# A nanobody against HypA

The surface we are looking at belongs to HypA, an archaeal hydrogenase maturation factor. Our nanobody covers an exposed strand and the helix beside it with CDR3, while CDR2 reaches a neighbouring patch.

The target: MHDAVIAKSILRDLEQYGSIKKAYLEIGELFGIEPDHLLEHLKEVSDIEFDVVQSKSEVICKDCKFKGQANITMRMHDFVLYDCPKCGSSVEVIKGDKIIIVKVEK

The starting nanobody: EVQLVESGGGLVQPGGSLRLSCTASGMTNSIDSMGWYRQAPGNQRELAATIYSSGRTDYADSVKGRFTISRDKNTVYLQMNSLKPEDTAVYYCHLLLPLSPLILRSYWGQGTQVTVSS

Modelled complex:
């Protein structure tokens, strides 16, 4: 998914809060956008100040029952490949694959 | 407007129990998760317990076996047993709502003080 499309989706979702001056975002490490790239796009299309940080993932391995942070095997422009750090099998994501609007300031 | 109403904090002796409750209202979407974070003076806010819409629960290692989180619709409860002085903190209700398929919104209660002192 393109960074510009994600930036516009964030701004659309923020519209429900009315006029805001600052928003705090967490980007899951398994989401396919780097924080600096997202921030760059947000600045191009909005006067809102953004604080953007990356957050750790939590996954559960269906094979070995590992629960913890995913093993990231590749990060490209707009996708992330990951697996279980213990056995290398695919994992169920509990958190870290979405963007969270943590706080807004008006 | 989303609102969180917390109750149940207080002062208790070591080994005692407290039950926190938090009711969420004003949501337009299904709740992703509700839970409790805590913050002691000089520390960062940390997870104590979360319950997901699936019913799955997560606990910080420091509270496992002593705290039990449960949910009845839009109200989350935290039963805190065998309380220790180290559990002293402000406890914040946390609500996570989906706004869109990829974007969630976090909401916080005002916090309730829990003090465990001998």
């Amino acid at each position: 998914m393109h960074d510009a499309v994600i930036a516009k989706s964030i701004l659309r979702d923020l519209e429900q809060y009315g006029s805001i001056k600052k928003a705090y975002l967490e980007i899951g490490e398994l989401f396919g956008i780097e924080p600096d790239h997202l921030l760059e796009h947000l600045k191009e299309v909005s006067d809102i100040e953004f604080d953007v940080v990356q957050s750790k993932s939590e996954v559960i391995c269906k094979d070995c029952k590992f629960k913890g942070q995913a093993n990231i095997t590749m990060r490209m422009h707009d996708f992330v490949l990951y697996d279980c750090p213990k056995c290398g099998s695919s994992v169920e994501v509990i958190k870290g694959d979405k963007i969270i609007i943590v706080k807004v300031e008006k | 407007e989303v609102q969180l109403v917390e109750s149940g904090g207080g002062l208790v002796q070591p080994g005692g129990s407290l039950r926190l409750s938090c009711t969420a209202s004003g949501m337009t979407n299904s709740i992703d998760s509700m839970g409790w974070y805590r913050q002691a003076p000089g520390n960062q806010r940390e997870l104590a317990a979360t319950i997901y819409s699936s019913g799955r629960t997560d606990y910080a290692d420091s509270v496992k076996g002593r705290f039990t989180i449960s949910r009845d619709k839009n109200t989350v409860y935290l039963q805190m047993n065998s309380l220790k002085p180290e559990d002293t903190a402000v406890y914040y209700c946390h609500l996570l709502l989906p706004l869109s398929p990829l974007i969630l919104r976090s909401y916080w209660g005002q916090g309730t003080q829990v003090t465990v002192s001998s």

Numbering runs sequentially along each chain, without an antibody scheme. All the structures and outcomes here are computed, and none has been checked by experiment. Each trial makes its replacements in the running best, beginning with the starting nanobody.

## D58N

We begin in CDR2, where D58N leaves predicted binding about the same. The aspartate forms a salt bridge with target K67 but lies near the target's acidic E58. Asparagine hydrogen-bonds to K67 instead, so losing an attraction and a repulsion may cancel out. We keep the start.

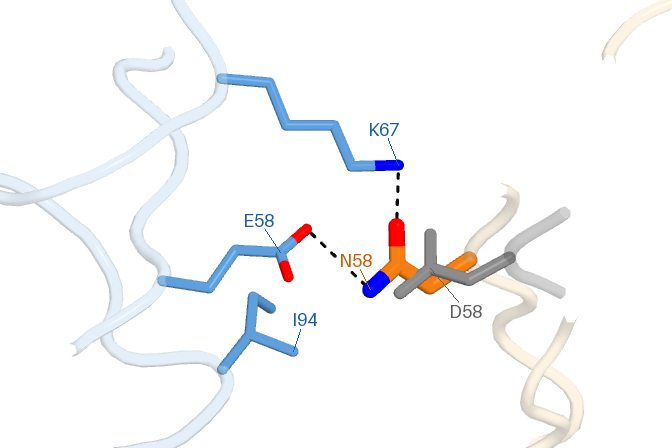
D58N near target E58, K67 and I94, with the old side chain gray, the new one orange and target residues blue. The close-ups each come from a single predicted structure, whose polar contacts are dashed; only those that persist from model to model count as bonds in the text.

## R105S

R105S, in CDR3, also comes out level. Arginine lies against target Y17 and I101 and hydrogen-bonds to Y17 and the V102 backbone. Serine bonds to target Q16 instead, and binder S100 loses its bond to target D13. New bonds from binder Y107 and W108 may compensate. Arginine stays.

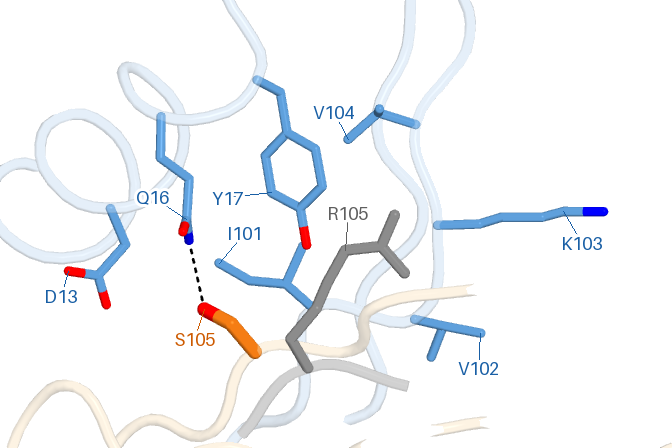
R105S with target Q16, Y17, I101 and V102.

## S106T

With S106T, the score hardly moves. This CDR3 residue loses its contact with target V102 but retains its backbone hydrogen bond to I101, which either side chain allows. We keep serine.

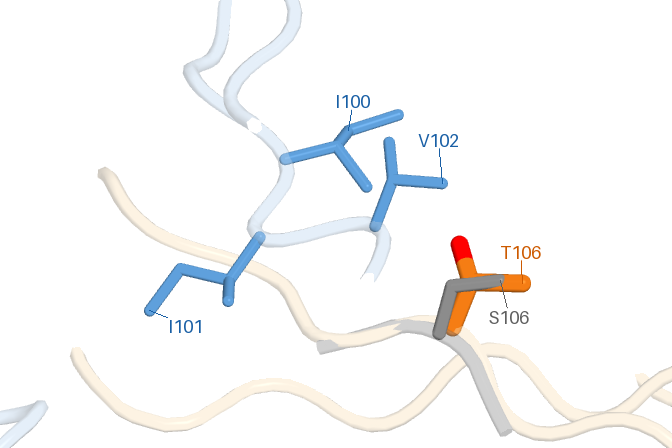
S106T beside target I100, I101 and V102.

## Y52G, D58Y, L96V and L104P

Together, Y52G and D58Y in CDR2 and L96V and L104P in CDR3 are predicted to destabilize the complex severely, and we drop them. The variant has no reliable placement on the target. Originally, binder L104 pairs its backbone with target I99 and I101. Proline lacks the amide hydrogen for such pairing, making it a suspect, but Y52's contact with target I94, D58's salt bridge and L96's contact with target I100 are also at stake.

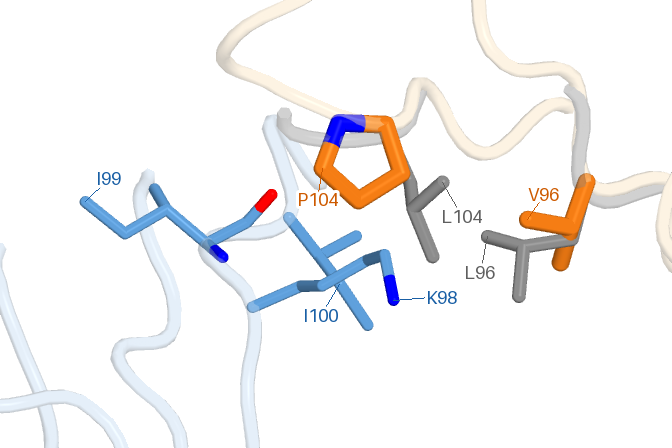
L104P and L96V laid onto the earlier pose, with target K98, I99 and I100.

## L102G

L102G, in CDR3, comes out ahead in the prediction and becomes the running best. Glycine gives up leucine's contacts with target M1 and F31 while keeping the backbone bond to I99. Lost contacts don't explain a gain, though glycine may let the loop turn more easily.

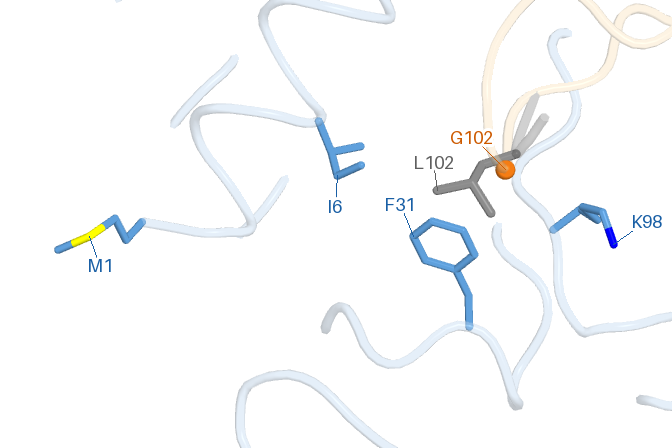
L102G near target M1, I6, F31 and K98.

## N29H

In CDR1, N29H makes no appreciable difference to the prediction. Neither polar side chain touches the target consistently, and we keep asparagine.

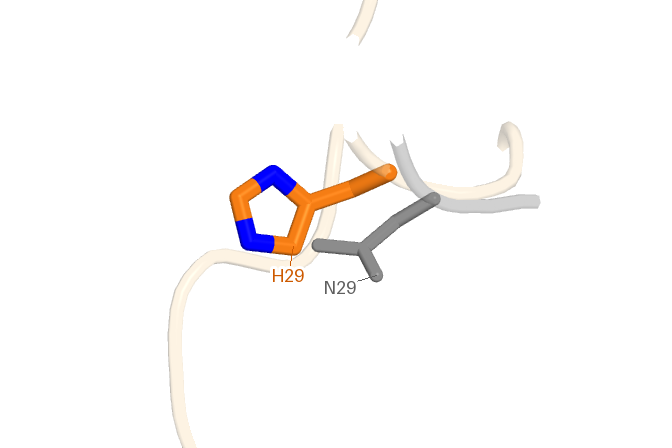
N29H, with no target residue close enough to draw.

## Y52I

Y52I is predicted to strengthen binding, so we carry it forward. The CDR2 tyrosine rests against target I94, whereas the smaller isoleucine makes no lasting contact. The contacts leave this gain unexplained.

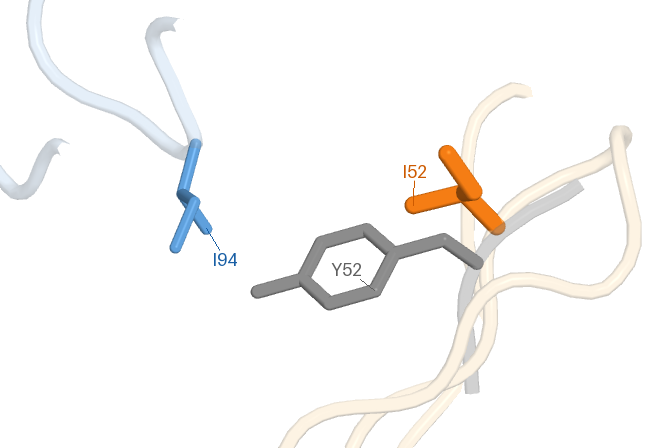
Y52I beside target I94.

## L104W

Back in CDR3, L104W scores about even. Tryptophan preserves the backbone pairing and the contact with target K98, but loses the one with I100. Nearby, binder R105 gains a bond to the target I101 backbone and Y107 loses its bond to target Y17. Extra bulk brings no net benefit, so leucine stays.

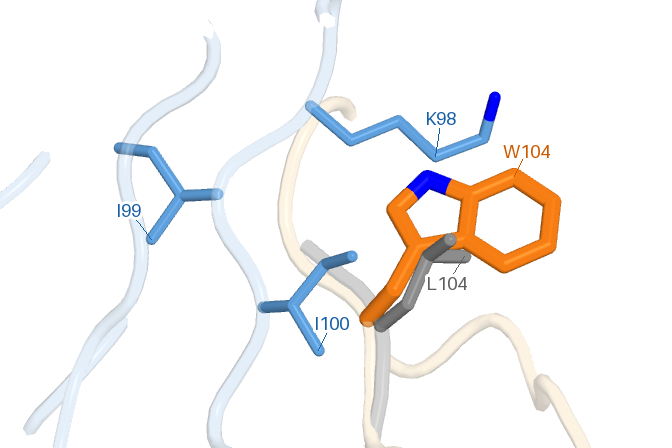
L104W with target K98, I99 and I100.

## P98A

P98A is superior by the score and joins the running best. Neither residue at this CDR3 position holds a contact with the target, so the effect is probably indirect, perhaps through a less constrained loop. Binder T28 gains a hydrogen bond to target Q16, while Y107 loses one to Y17.

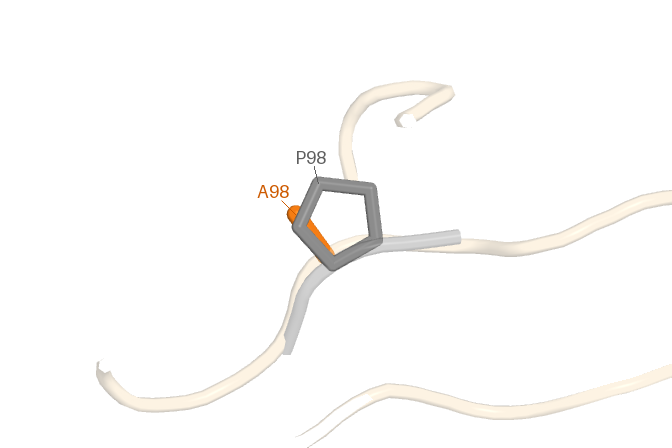
P98A, with no target residue within drawing range.

## N29Y, T57L, A98P and S106R

Combining N29Y in CDR1, T57L in CDR2, and A98P and S106R in CDR3 leaves predicted binding essentially unchanged. Arginine adds a salt bridge to target E26 and a contact with I100, but binder T28 loses its Q16 bond and R105 no longer lies against Y17. Binder position 29 only grazes Q16, and positions 57 and 98 remain out of contact. Gains may offset losses, and we keep none of these replacements.

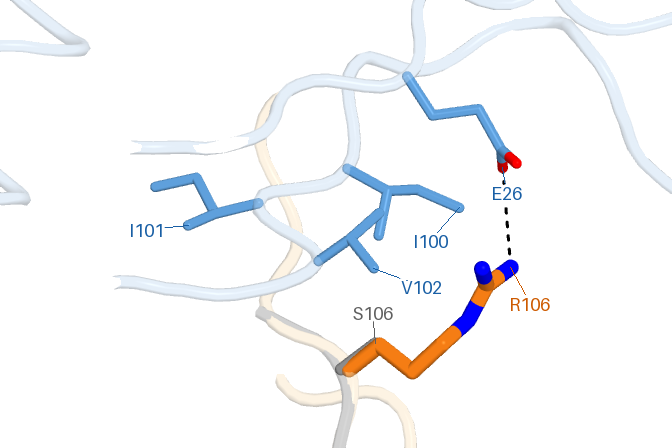
S106R with target E26, I100, I101 and V102.

## N29L

N29L comes out far behind in the prediction and is discarded. The CDR1 asparagine only brushes target Q16, yet with leucine that contact disappears and the nanobody adopts a different pose. So faint a contact hardly explains this. Histidine and tyrosine, both tolerated in earlier trials, have polar groups that leucine lacks, which may matter.

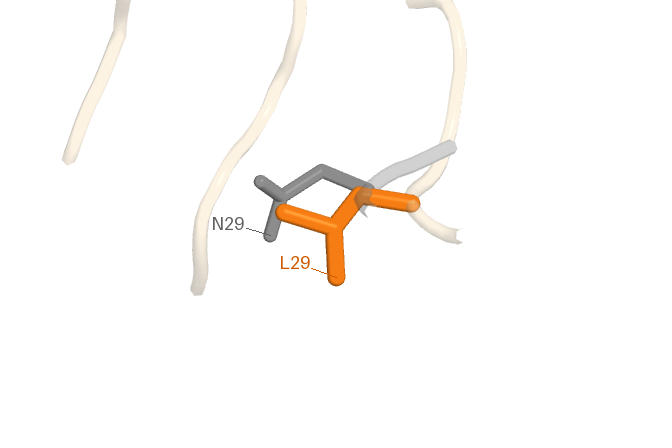
N29L with the old binder laid onto the new pose and no target residue close enough to draw.

## G102F

G102F ties with the running best by the score, and glycine stays. The ring reaches from CDR3 to target M1, I6, S9 and F31, and the backbone bond to I99 persists. There is evidently room here, so glycine's advantage over leucine is unlikely to be simple relief of crowding.

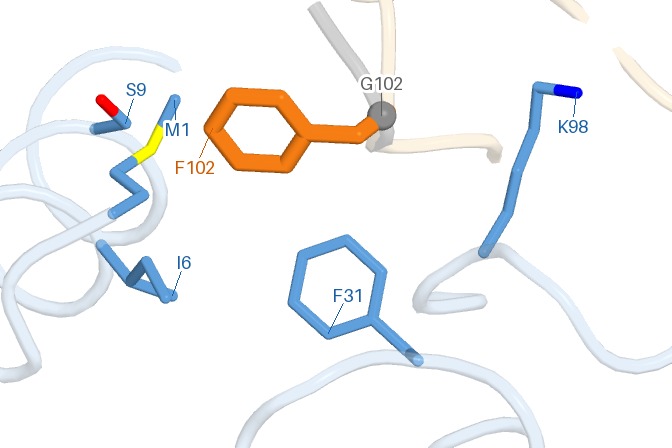
G102F among target M1, I6, S9, F31 and K98.

## N29H, I52F, D58N and S106E

The combination of N29H, I52F, D58N and S106E is predicted to improve binding and becomes the running best. In CDR2, N58 hydrogen-bonds to target K67 and settles against I94, both of which the aspartate now only skims. Binder F52 lightly touches I94, and R56 gains contact with target E92. In CDR3, E106 adds contact with target I100, although R105 loses its packing against Y17. In CDR1, H29 just brushes Q16.

N29H and D58N were each neutral alone in earlier designs, and we cannot credit any single replacement.

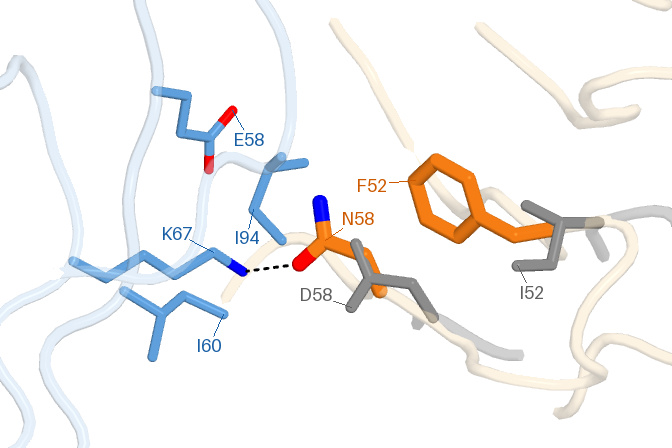
D58N and I52F with target E58, I60, K67 and I94.

## F52Y, N58D, R105F and E106R

F52Y, N58D, R105F and E106R together are predicted to impair binding, so we leave them behind. In CDR2, position 52 still just grazes target I94, while D58 regains the K67 salt bridge along with its unfavourable proximity to target E58. Binder R56 and Y59 lose contacts with target E92 and K67, respectively.

In CDR3, F105 lies against target Y17, I101 and V104 but cannot make arginine's side-chain hydrogen bonds, and R106 forms a salt bridge with target E26. The lost interactions may outweigh the new ones, though no replacement is isolated.

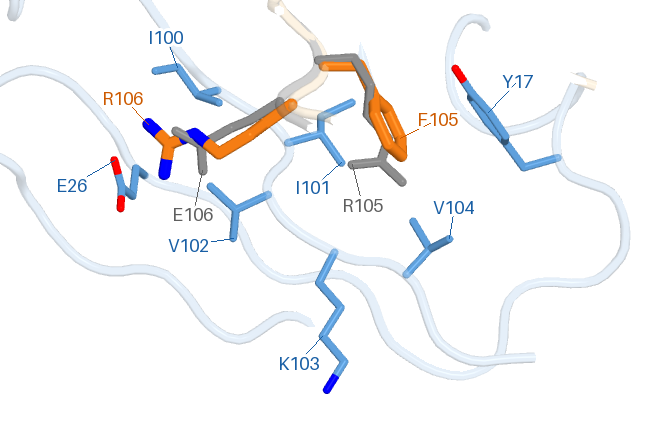
R105F and E106R with target Y17, E26, I100, I101, V102 and V104.

## T28I, L99N, E106P and Y107D

With T28I in CDR1 and L99N, E106P and Y107D in CDR3, the design is far inferior by the score and is rejected. No dependable pose emerges. Proline at 106 would plausibly disrupt the backbone bond to target I101. However, binder L99's contact with target D13 could also suffer, as could the light contacts of T28 with Q16 and Y107 with Y17.

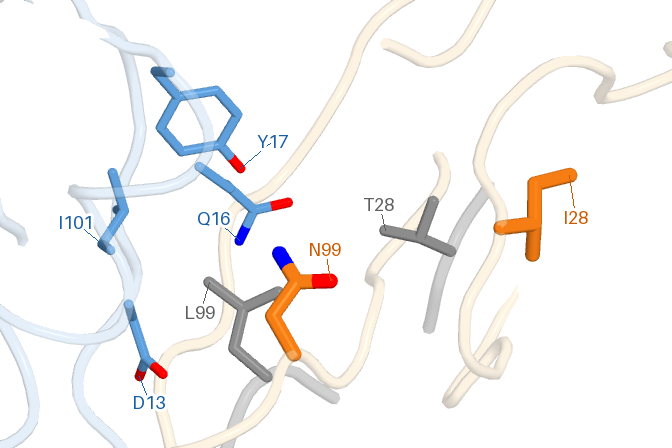
L99N and T28I laid onto the earlier pose, with target D13, Q16, Y17 and I101.

## Y59D

Y59D neither strengthens nor weakens predicted binding noticeably. This CDR2 position bonds to target K67 through its backbone, which aspartate does too. We keep tyrosine.

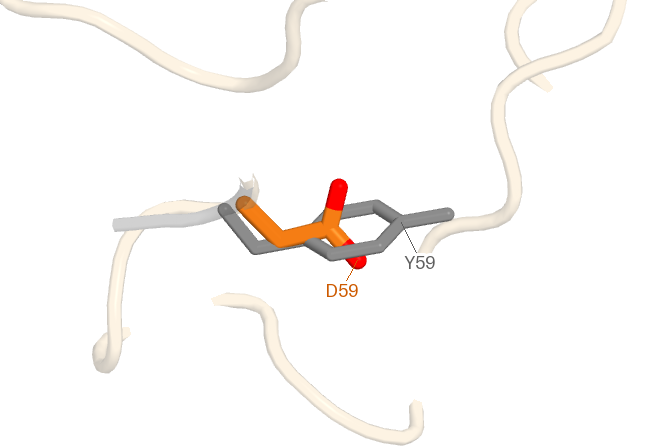
Y59D, with no target residue near enough to show.

## L104V

L104V comes out level as well. Valine keeps this CDR3 position's backbone pairing and its contacts with target K98 and I100. Binder R105 regains packing against target Y17, while L96 loses touch with I100. A smaller hydrophobic residue seems sufficient, but leucine stays.

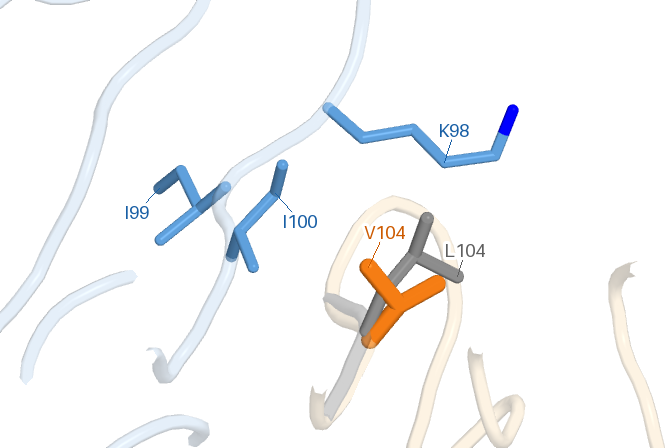
L104V beside target K98, I99 and I100.

## The resulting design and what HypA wants

The best design overall carries N29H, Y52F, D58N, P98A, L102G and S106E. It comes out far ahead of the start in the prediction, with a confidently modelled interface.

Its sequence: EVQLVESGGGLVQPGGSLRLSCTASGMTHSIDSMGWYRQAPGNQRELAATIFSSGRTNYADSVKGRFTISRDKNTVYLQMNSLKPEDTAVYYCHLLLALSPGILREYWGQGTQVTVSS

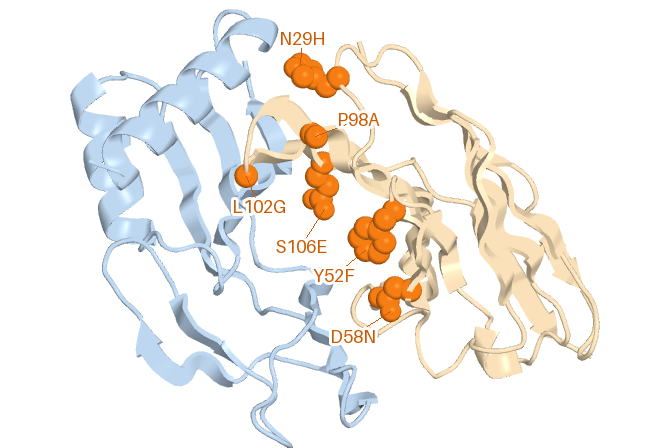
The final complex, with the target pale blue, the binder pale orange and side chains that differ from the start as orange spheres.

So what do the predictions favor? At the centre is a CDR3 whose backbone, at positions 102, 104 and 106, pairs with target I99 and I101. Side chains there can vary: glycine or phenylalanine at 102, a hydrophobic residue at 104, and a small polar or long charged one at 106.

Around that pairing, the favored design has hydrophobic I103 against target S9, I10 and I101, and L96 against I100. Binder L99 and S100 meet target D13, and R105 bonds to Y17 and the strand's backbone, although serine scores similarly there. In CDR2, R56 forms a salt bridge with target E92, and neutral N58 reaches K67 without bringing negative charge near target E58.

The predictions also favor alanine over proline at binder position 98 when changed alone. They argue against leucine at 29 and, less certainly because other replacements came with it, against proline at 104 or 106. Extra bulk or an added salt bridge does not reliably improve predicted binding on this surface.